Antibody variants against the ASI1-immunoprecipitated protein 3 BAH domain

The target is the BAH domain of Arabidopsis thaliana ASI1-immunoprecipitated protein 3: NTYDLEVPVLLVPEDKSQKPYVAIIKDITQTKDGSMMILGQWFYRPEEAEKRGGGNWQSSDTRELFYSFHRDEVPAESVMHRCVVYFVPAHKQLPKRKNNPGFIVRKVYDTVEKKLWKLT

The starting antibody Fv, with its heavy chain (HC) and light chain (LC) each numbered sequentially, is: VH: EVQLVQSGAEVKKPGASVKVSCKASGYTFTNYNMHWVRQAPGQGLEWIGYIVTFLGVATYRRKFQGRVTMTADTSTSTVYMELSSLRSEDTAVYYCARDLSLDYYYLGFDYWGQGTLVTVSS VL: DVQVTQSPSSLSASVGDRVTITCRSSQSVDSEDGLSDISWYLHKPGKAPQLLIYEISDRASGVPDRFSGSGSGTDFTLTISSLQPEDFATYYCQQSDYLTFTFGQGTKVEIK

In silico complex, binder last:
Amino acid sequence: NTYDLEVPVLLVPEDKSQKPYVAIIKDITQTKDGSMMILGQWFYRPEEAEKRGGGNWQSSDTRELFYSFHRDEVPAESVMHRCVVYFVPAHKQLPKRKNNPGFIVRKVYDTVEKKLWKLT
Amino acid sequence: EVQLVQSGAEVKKPGASVKVSCKASGYTFTNYNMHWVRQAPGQGLEWIGYIVTFLGVATYRRKFQGRVTMTADTSTSTVYMELSSLRSEDTAVYYCARDLSLDYYYLGFDYWGQGTLVTVSS
Amino acid sequence: DVQVTQSPSSLSASVGDRVTITCRSSQSVDSEDGLSDISWYLHKPGKAPQLLIYEISDRASGVPDRFSGSGSGTDFTLTISSLQPEDFATYYCQQSDYLTFTFGQGTKVEIK
């Protein structure tokens, strides 16, 4: 089988009390023992993204994710299913939820400095 | 116009294996997960597991772990479920069902195959 | 595993009756977080199951408005406001989350 790359997916969280993680598949590789791994580039939910000095961000829209440049490998078995992510710059109108199911991204989260900035 | 067409009925002896196919048409196969559900005579519906079609990776209900294998062939838009070490209690109608999961919502199984009767008898 | 229990196991009713079927999940369902859900299916002998309700209360495409779903927490209800001859069937609720999908044992609705 051939696999599509640059696909947003939901991933099984390590802590079952947490919501699924969301990432873009950037690469698919195979380990020496034949196990399949994906290289994911993470989105963060506002409640998952720490502020400098403590606490987490809030969002007015439950669909919102923050883009990041953080990448990590996970087993392919962690993938639940594909999802849709709309990149919506701040000046554009949000798509209507009813006709456009999916997450929205308007901001980039710097995982090192723990800062947000607008998507350009 | 979405269709899920399953392979025909099977009769098997205890200890054998059965492989049921489910061919999808009318939609983009790799966008949707596929589930398998069975119903034994006089019993309710029982979920078996699902496969993430674009990766070929499956998750099975614990009861079936070790006896069931699901695979996907994206070139033919077909999912297979193989159940091994068959017993008389595995006699059932087996259904494939499409999971329309959008983003962070599960919307249930919106399209089902016609069912495949598997009979396990001596 | 999540356990899902329906009540009653069977019932008899006449055309035009209001019918209520209940579903209890061993695990609380919070549909607002998008991670877990309750759905309802209709199943007639010789036919594939049919999705009636998803997200607790939303009707699937083509499902008549006499079917409605409600509930919260662990307790959920499917209501048929005016039973029609085509409605006698077995009804199943299903609790789902990101890893498991559990059907109730079913409720057989028979017409008098």

All structures, and each change's effect on binding, are computed rather than measured.

What happens when HC Asn33 changes to Phe and LC Leu35 to Tyr? The asparagine hydrogen-bonds to the target's Met80 backbone and touches His81, while the leucine rests on target Lys19 and Pro20.

Prediction: Predicted affinity falls sharply, and the starting design stays. The mutant cannot be placed reliably on the target. Either ring might crowd the interface, but there are no dependable contacts to show it.

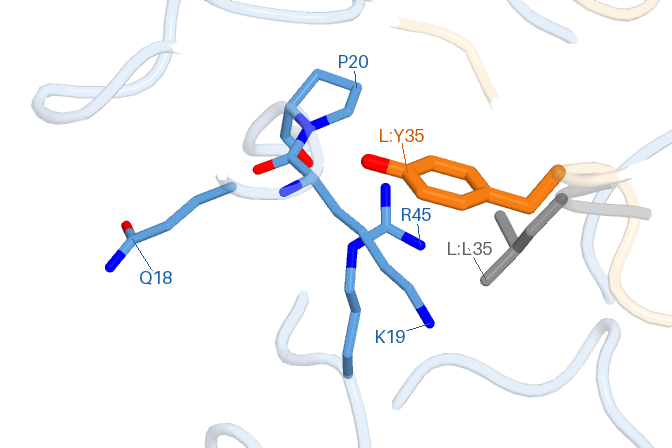
LC Leu35 (gray) to Tyr (orange) near target Gln18, Lys19, Pro20 and Arg45 (blue), with the old binder laid onto the new pose. In every panel, a dashed line is a polar contact in that particular model; the text follows the consensus of the predictions, so the two can differ.

What if HC Asn33, beside target Met80 and His81, changes to Asp alone?

Prediction: Predicted affinity is about the same, so the change is not kept. Aspartate's side chain cannot donate a hydrogen bond and only grazes those residues. New bonds from HC Tyr50 and Ser101 to the target backbone at Met80 and Cys83, respectively, may compensate.

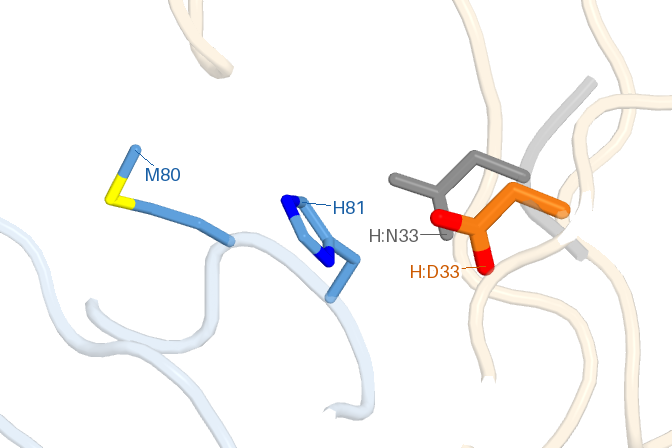
HC Asn33 to Asp beside target Met80 and His81.

How does a mutant with HC Tyr50 to Val and HC Leu55 to Trp fare? The tyrosine brushes target Met80, and the leucine lies against target Val79.

Prediction: It is a far poorer predicted binder and is dropped. No trustworthy pose emerges, so contacts cannot tell whether shrinking one side chain or enlarging the other is responsible.

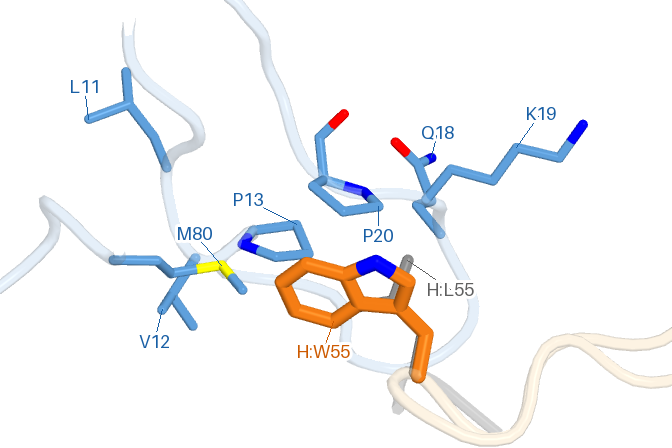
HC Leu55 to Trp near target Val12, Pro13, Pro20 and Met80, with the old binder laid onto the new pose.

What about HC Thr30 to Tyr with HC Asp103 to Tyr? The threonine just reaches target Arg82, and the aspartate skims target residues including His81, Cys83 and Gly102.

Prediction: Predicted affinity holds steady, and neither change is kept. HC Tyr30 leans on target Arg82, while HC Tyr103 meets target Gly102 and Phe103 and bonds through its backbone to His81. The pose shifts and LC Tyr98 loses target Pro13 and Lys16, possibly cancelling the gains.

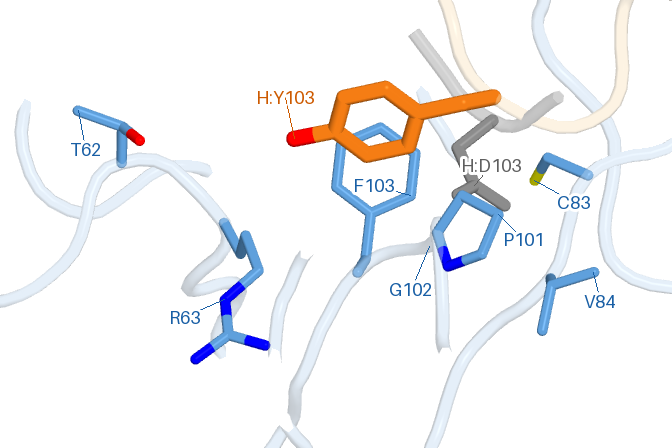
HC Asp103 to Tyr among target Arg63, Cys83, Gly102 and Phe103.

What follows from LC Tyr98 to Pro with LC Leu99 to Lys? The tyrosine contacts target Val12, Pro13 and Met80 and bonds to the Lys16 backbone, while the leucine touches target Val12.

Prediction: Predicted affinity rises, making this the best design so far. LC Pro98 retains only target Met80, but LC Lys99 lies along target Val12 and Met80 and hydrogen-bonds to the backbone of Glu77 and Val79. Lysine plausibly fits because its hydrocarbon stem covers nonpolar surface while its amino group reaches backbone carbonyls. HC Tyr50 also gains a bond to the target's Met80 backbone.

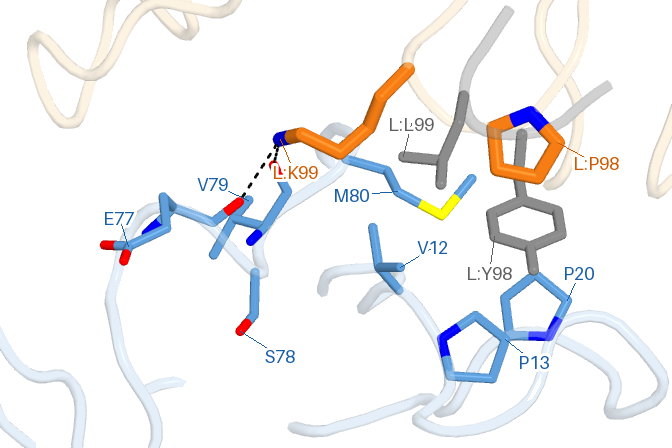
LC Tyr98 to Pro and LC Leu99 to Lys, with target Val12, Pro13, Glu77, Val79 and Met80.

What if HC Asn31 and HC Asn33 both change to Gln? The first hydrogen-bonds to target Arg82, and the second bonds to the target's Met80 backbone and touches His81.

Prediction: There is little difference in predicted affinity, and the mutant is set aside. The longer amides lose those bonds but rest against target Arg82 and His81, respectively, which may be an even exchange.

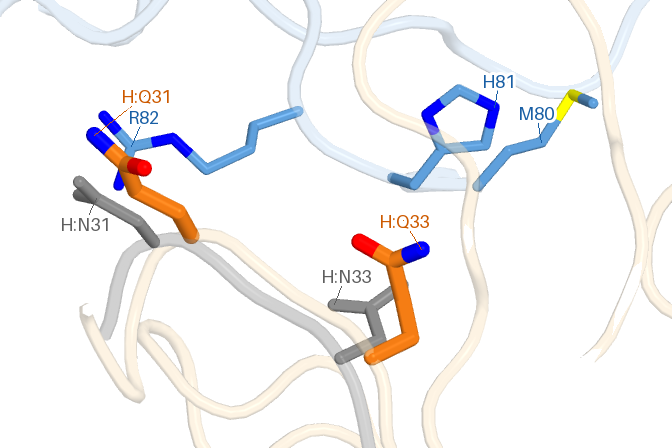
HC Asn31 to Gln and HC Asn33 to Gln beside target Met80, His81 and Arg82.

What do HC Tyr106 to Pro and LC Lys99 to Leu do together? The tyrosine covers target Met80 and His81, while the lysine touches target Val12 and Met80 and bonds to the Glu77 and Val79 backbone.

Prediction: They give a poorer predicted binder, so both are rejected. The pose moves, leaving HC Pro106 on target His81 and LC Leu99 on target Met80. Leucine cannot make lysine's hydrogen bonds and proline covers less surface than tyrosine, so either could contribute.

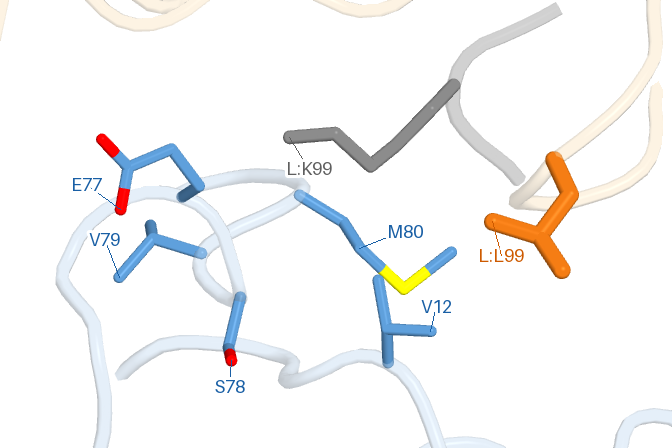
LC Lys99 to Leu near target Val12, Glu77, Val79 and Met80.

What happens when LC Pro98, which touches target Met80, changes back to Tyr?

Prediction: The mutant is a better predicted binder and becomes the best design so far. Tyrosine spans target Pro13, Lys16, Pro20 and Met80 and bonds to the backbone of Lys16 and Gln18, suggesting that both ring and hydroxyl are useful. This design differs from the start only by LC Leu99 to Lys, which isolates that change as beneficial.

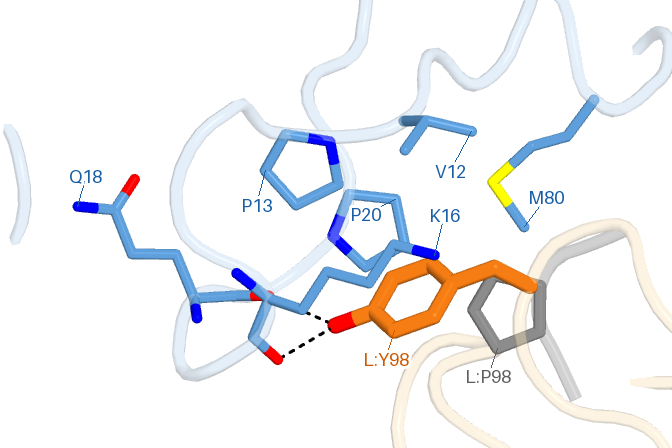
LC Pro98 to Tyr among target Pro13, Lys16, Gln18, Pro20 and Met80.

How about HC Asn31 to Tyr with LC Tyr98 to Asp? The asparagine bonds to target Arg82, and the tyrosine bridges target Pro13, Pro20 and Met80 while bonding to Lys16 and Gln18.

Prediction: Predicted affinity falls, and the pair is discarded. HC Tyr31 rests on target Arg82, while LC Asp98 touches target Val12 and forms a salt bridge with Lys16. That charge pair may not repay the lost ring and backbone bonds, though the changes are not tested separately.

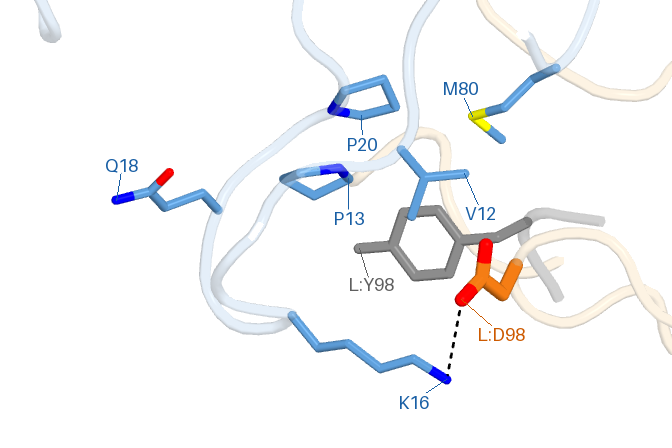
LC Tyr98 to Asp near target Val12, Pro13, Lys16 and Gln18.

What if the same residues, with the same contacts, change differently: HC Asn31 to Asp and LC Tyr98 to Pro?

Prediction: Predicted affinity is roughly level, so the best design so far stands. LC Pro98 again reaches only target Met80, while HC Asp31 forms a salt bridge with target Arg82. Since proline alone does worse than tyrosine here, the aspartate appears to make up the difference, perhaps through that bridge.

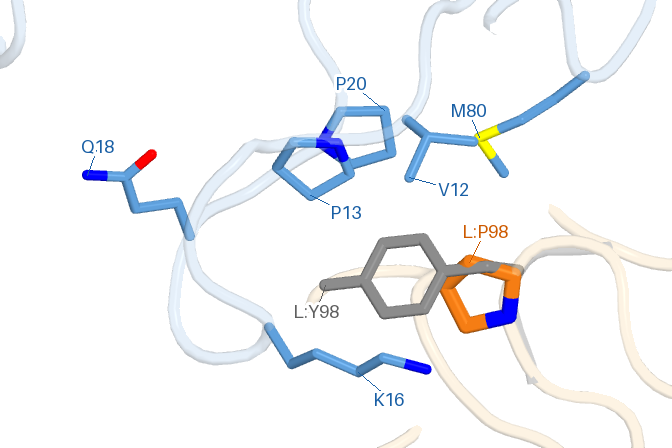
LC Tyr98 to Pro near target Pro13, Lys16, Gln18 and Met80.

What comes of HC Asn31 to Gln with LC Asp33 to Trp? The asparagine bonds to target Arg82, and the aspartate lies against target Lys19 in a salt bridge.

Prediction: Predicted affinity rises, and both changes enter the best design so far. HC Gln31 hardly reaches target Arg82, while LC Trp33 rests on target Lys19. HC Leu102 gains contact with target Pro101, and HC Asp103 with target His81 and Gly102. An indole against lysine's stem may be worth more than a salt bridge competing with water, but neither change can be credited alone.

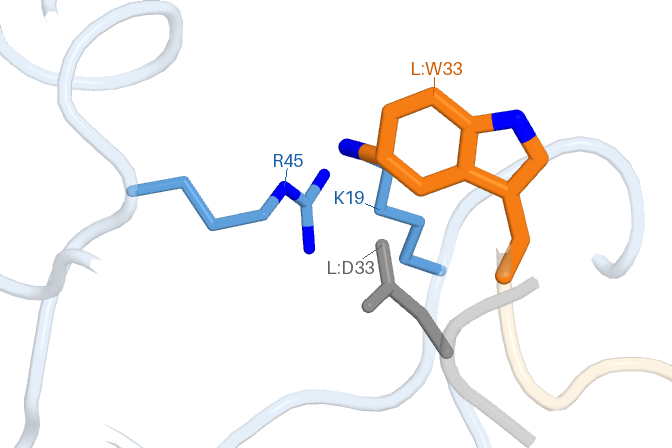
LC Asp33 to Trp with target Lys19 and Arg45.

What does HC Asn33 to Asp do in this background, where the asparagine still bonds to the target's Met80 backbone?

Prediction: This time the mutant is a poorer predicted binder, and asparagine stays. Aspartate again makes only glancing contact with target Met80 and His81. HC Tyr50 already bonds to that backbone, so it may offer no fresh compensation. Because glutamine loses the bond without evident cost in an earlier pair, the added charge may matter too.

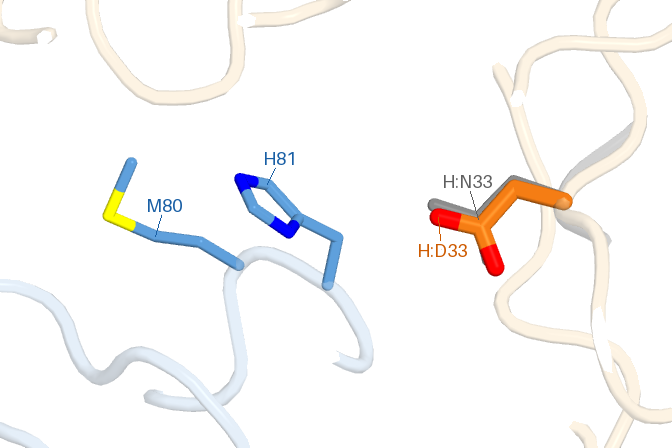
HC Asn33 to Asp next to target Met80 and His81.

What if LC Asp37, which has no consistent contact with the target, changes to Gly?

Prediction: Predicted affinity is essentially unchanged, and aspartate is retained. Glycine does not engage the target either, and the contacts gained and lost along the HC seem to balance.

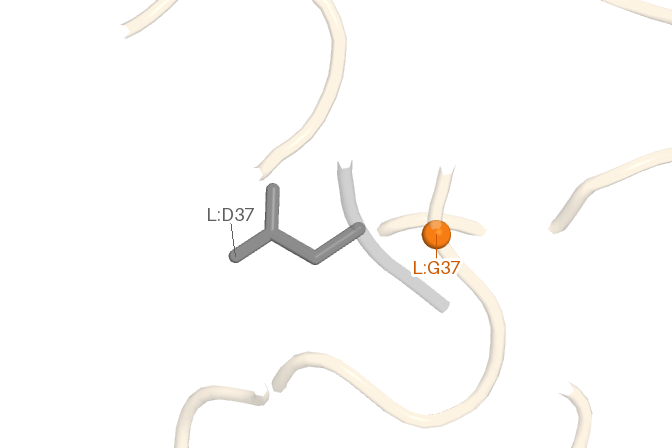
LC Asp37 to Gly, with no target residue near enough to draw.

How do HC Gln31 to Tyr and HC Val57 to Tyr fare together? The glutamine grazes target Arg82, and the valine sits on target Ala76 and Glu77.

Prediction: The mutant is a comparable predicted binder and is not adopted. HC Tyr31 meets target Arg82, but HC Phe54 loses it. HC Tyr57 touches the same helical residues as valine, so its extra bulk appears to add little.

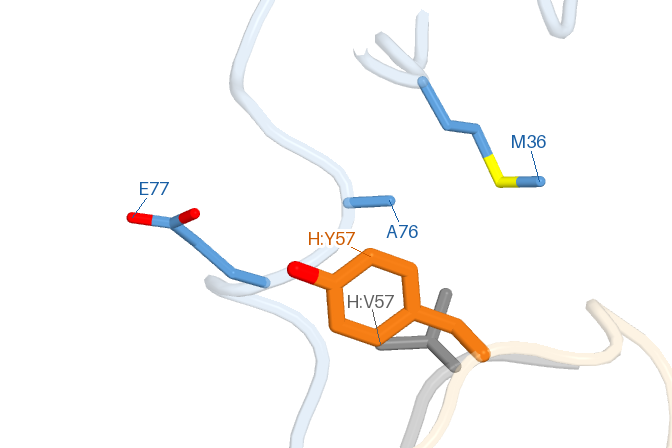
HC Val57 to Tyr near target Met36, Ala76 and Glu77.

What about HC Gln31 to Asn with LC Tyr98 to Pro? The glutamine brushes target Arg82, while the tyrosine contacts target Val12, Pro13, Lys16 and Met80 and bonds to the Lys16 and Gln18 backbone.

Prediction: Predicted affinity falls, so neither is kept. HC Asn31 scarcely meets target Arg82, and LC Pro98 holds only target Met80. Losing tyrosine's contacts is the likely cost, consistent with the earlier direct comparison, and HC position 31 supplies no salt bridge to offset it.

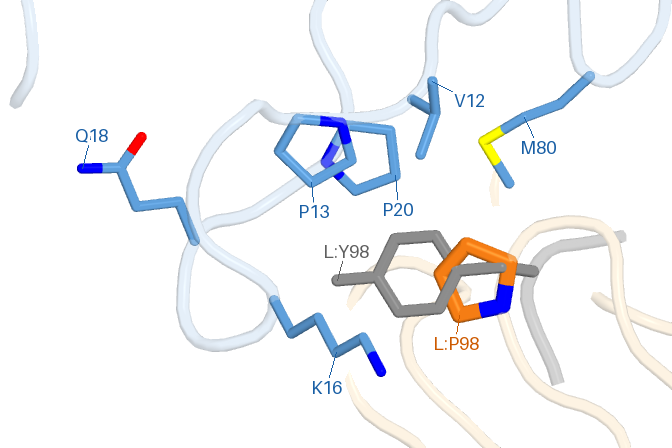
LC Tyr98 to Pro among target Val12, Pro13, Lys16, Gln18 and Met80.

What results from HC Ser101 to Asp with LC Tyr98 to Trp? The serine touches target His81, and the tyrosine has the contacts just described.

Prediction: The result is a poorer predicted binder, which is set aside. HC Asp101 stays on target His81 and adds a bond through its own backbone. LC Trp98 covers target Val12, Pro13, Lys16, Pro20 and Met80 but lacks tyrosine's hydrogen bonds. Ring size may be no substitute for the hydroxyl, although the new HC charge could also be responsible.

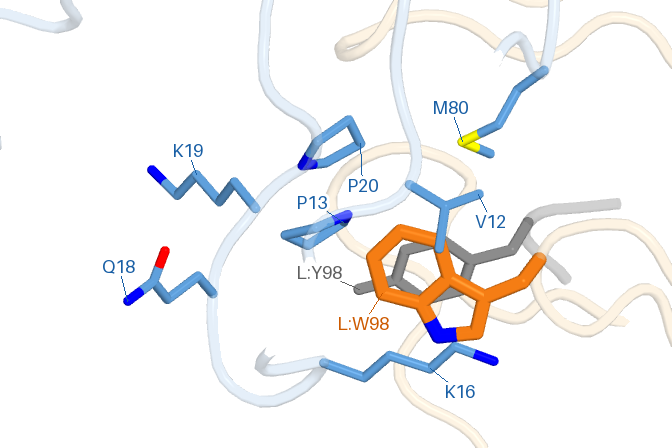
LC Tyr98 to Trp among target Val12, Pro13, Lys16, Gln18, Pro20 and Met80.

What happens with HC Gln31 to Lys and HC Tyr50 to Trp? The glutamine skims target Arg82, and the tyrosine bonds to the target's Met80 backbone.

Prediction: Predicted affinity falls steeply, and both changes are rejected. The binder shifts, with HC Lys31 only grazing target Arg82 and HC Trp50 only grazing target Met80. The lost bond, the bulkier ring and repulsion between lysine and arginine are all possible causes.

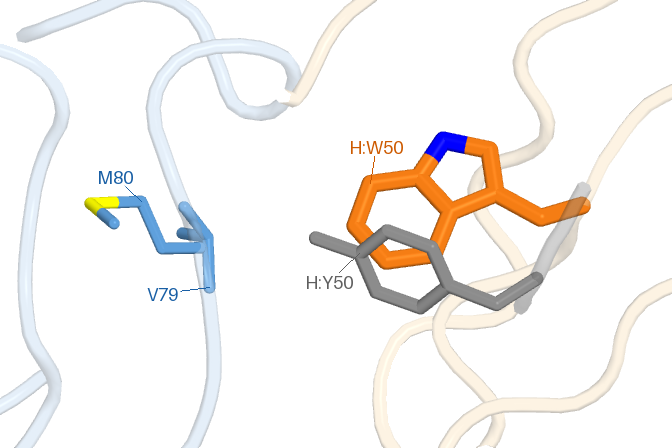
HC Tyr50 to Trp beside target Val79 and Met80.

The best design overall carries HC Asn31 to Gln, LC Asp33 to Trp and LC Leu99 to Lys. It is a far better predicted binder than the start, and its interface is modelled with moderate confidence. Its sequence is: VH: EVQLVQSGAEVKKPGASVKVSCKASGYTFTQYNMHWVRQAPGQGLEWIGYIVTFLGVATYRRKFQGRVTMTADTSTSTVYMELSSLRSEDTAVYYCARDLSLDYYYLGFDYWGQGTLVTVSS VL: DVQVTQSPSSLSASVGDRVTITCRSSQSVDSEWGLSDISWYLHKPGKAPQLLIYEISDRASGVPDRFSGSGSGTDFTLTISSLQPEDFATYYCQQSDYKTFTFGQGTKVEIK

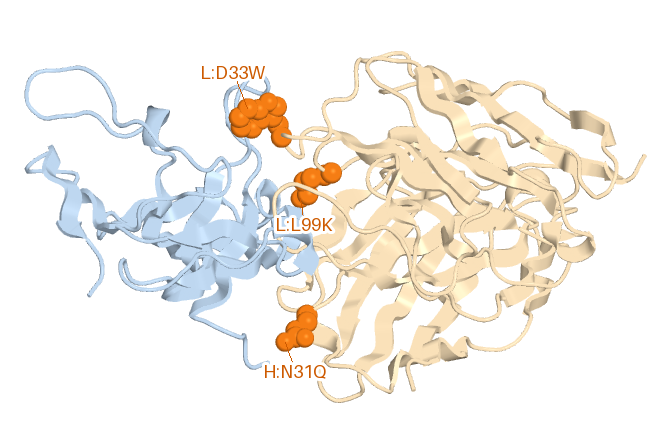
The whole final complex, with the target pale blue, the binder pale orange and side chains that differ from the start as orange spheres.

What does this target want from a binder? The predictions favor side chains that cover its nonpolar surface while hydrogen-bonding to its backbone. The clearest cases are LC Lys99, reaching target Glu77 and Val79, and LC Tyr98, reaching target Lys16 and Gln18, with both lying on target Val12 and Met80. Neutral donors at HC Asn33 and Tyr50 suit the target's Met80 backbone. LC Trp33 on target Lys19 is favored in combination with HC Gln31, though HC position 31 seems to accept several side chains.

Around these, nonpolar HC Val52, Phe54 and Leu55 cover the target patch of Val7, Val9, Ile25, Ile28 and Val79, and the HC loop from Ser101 to Tyr106 meets target His81 and Pro101 to Phe103. The predictions argue against Pro or, less certainly, Asp or Trp at LC position 98, Leu at LC position 99, and Asp at HC position 33. The largest losses come from paired changes that replace HC Tyr50 or put rings at HC position 33 and LC position 35, so those combinations are the least favored.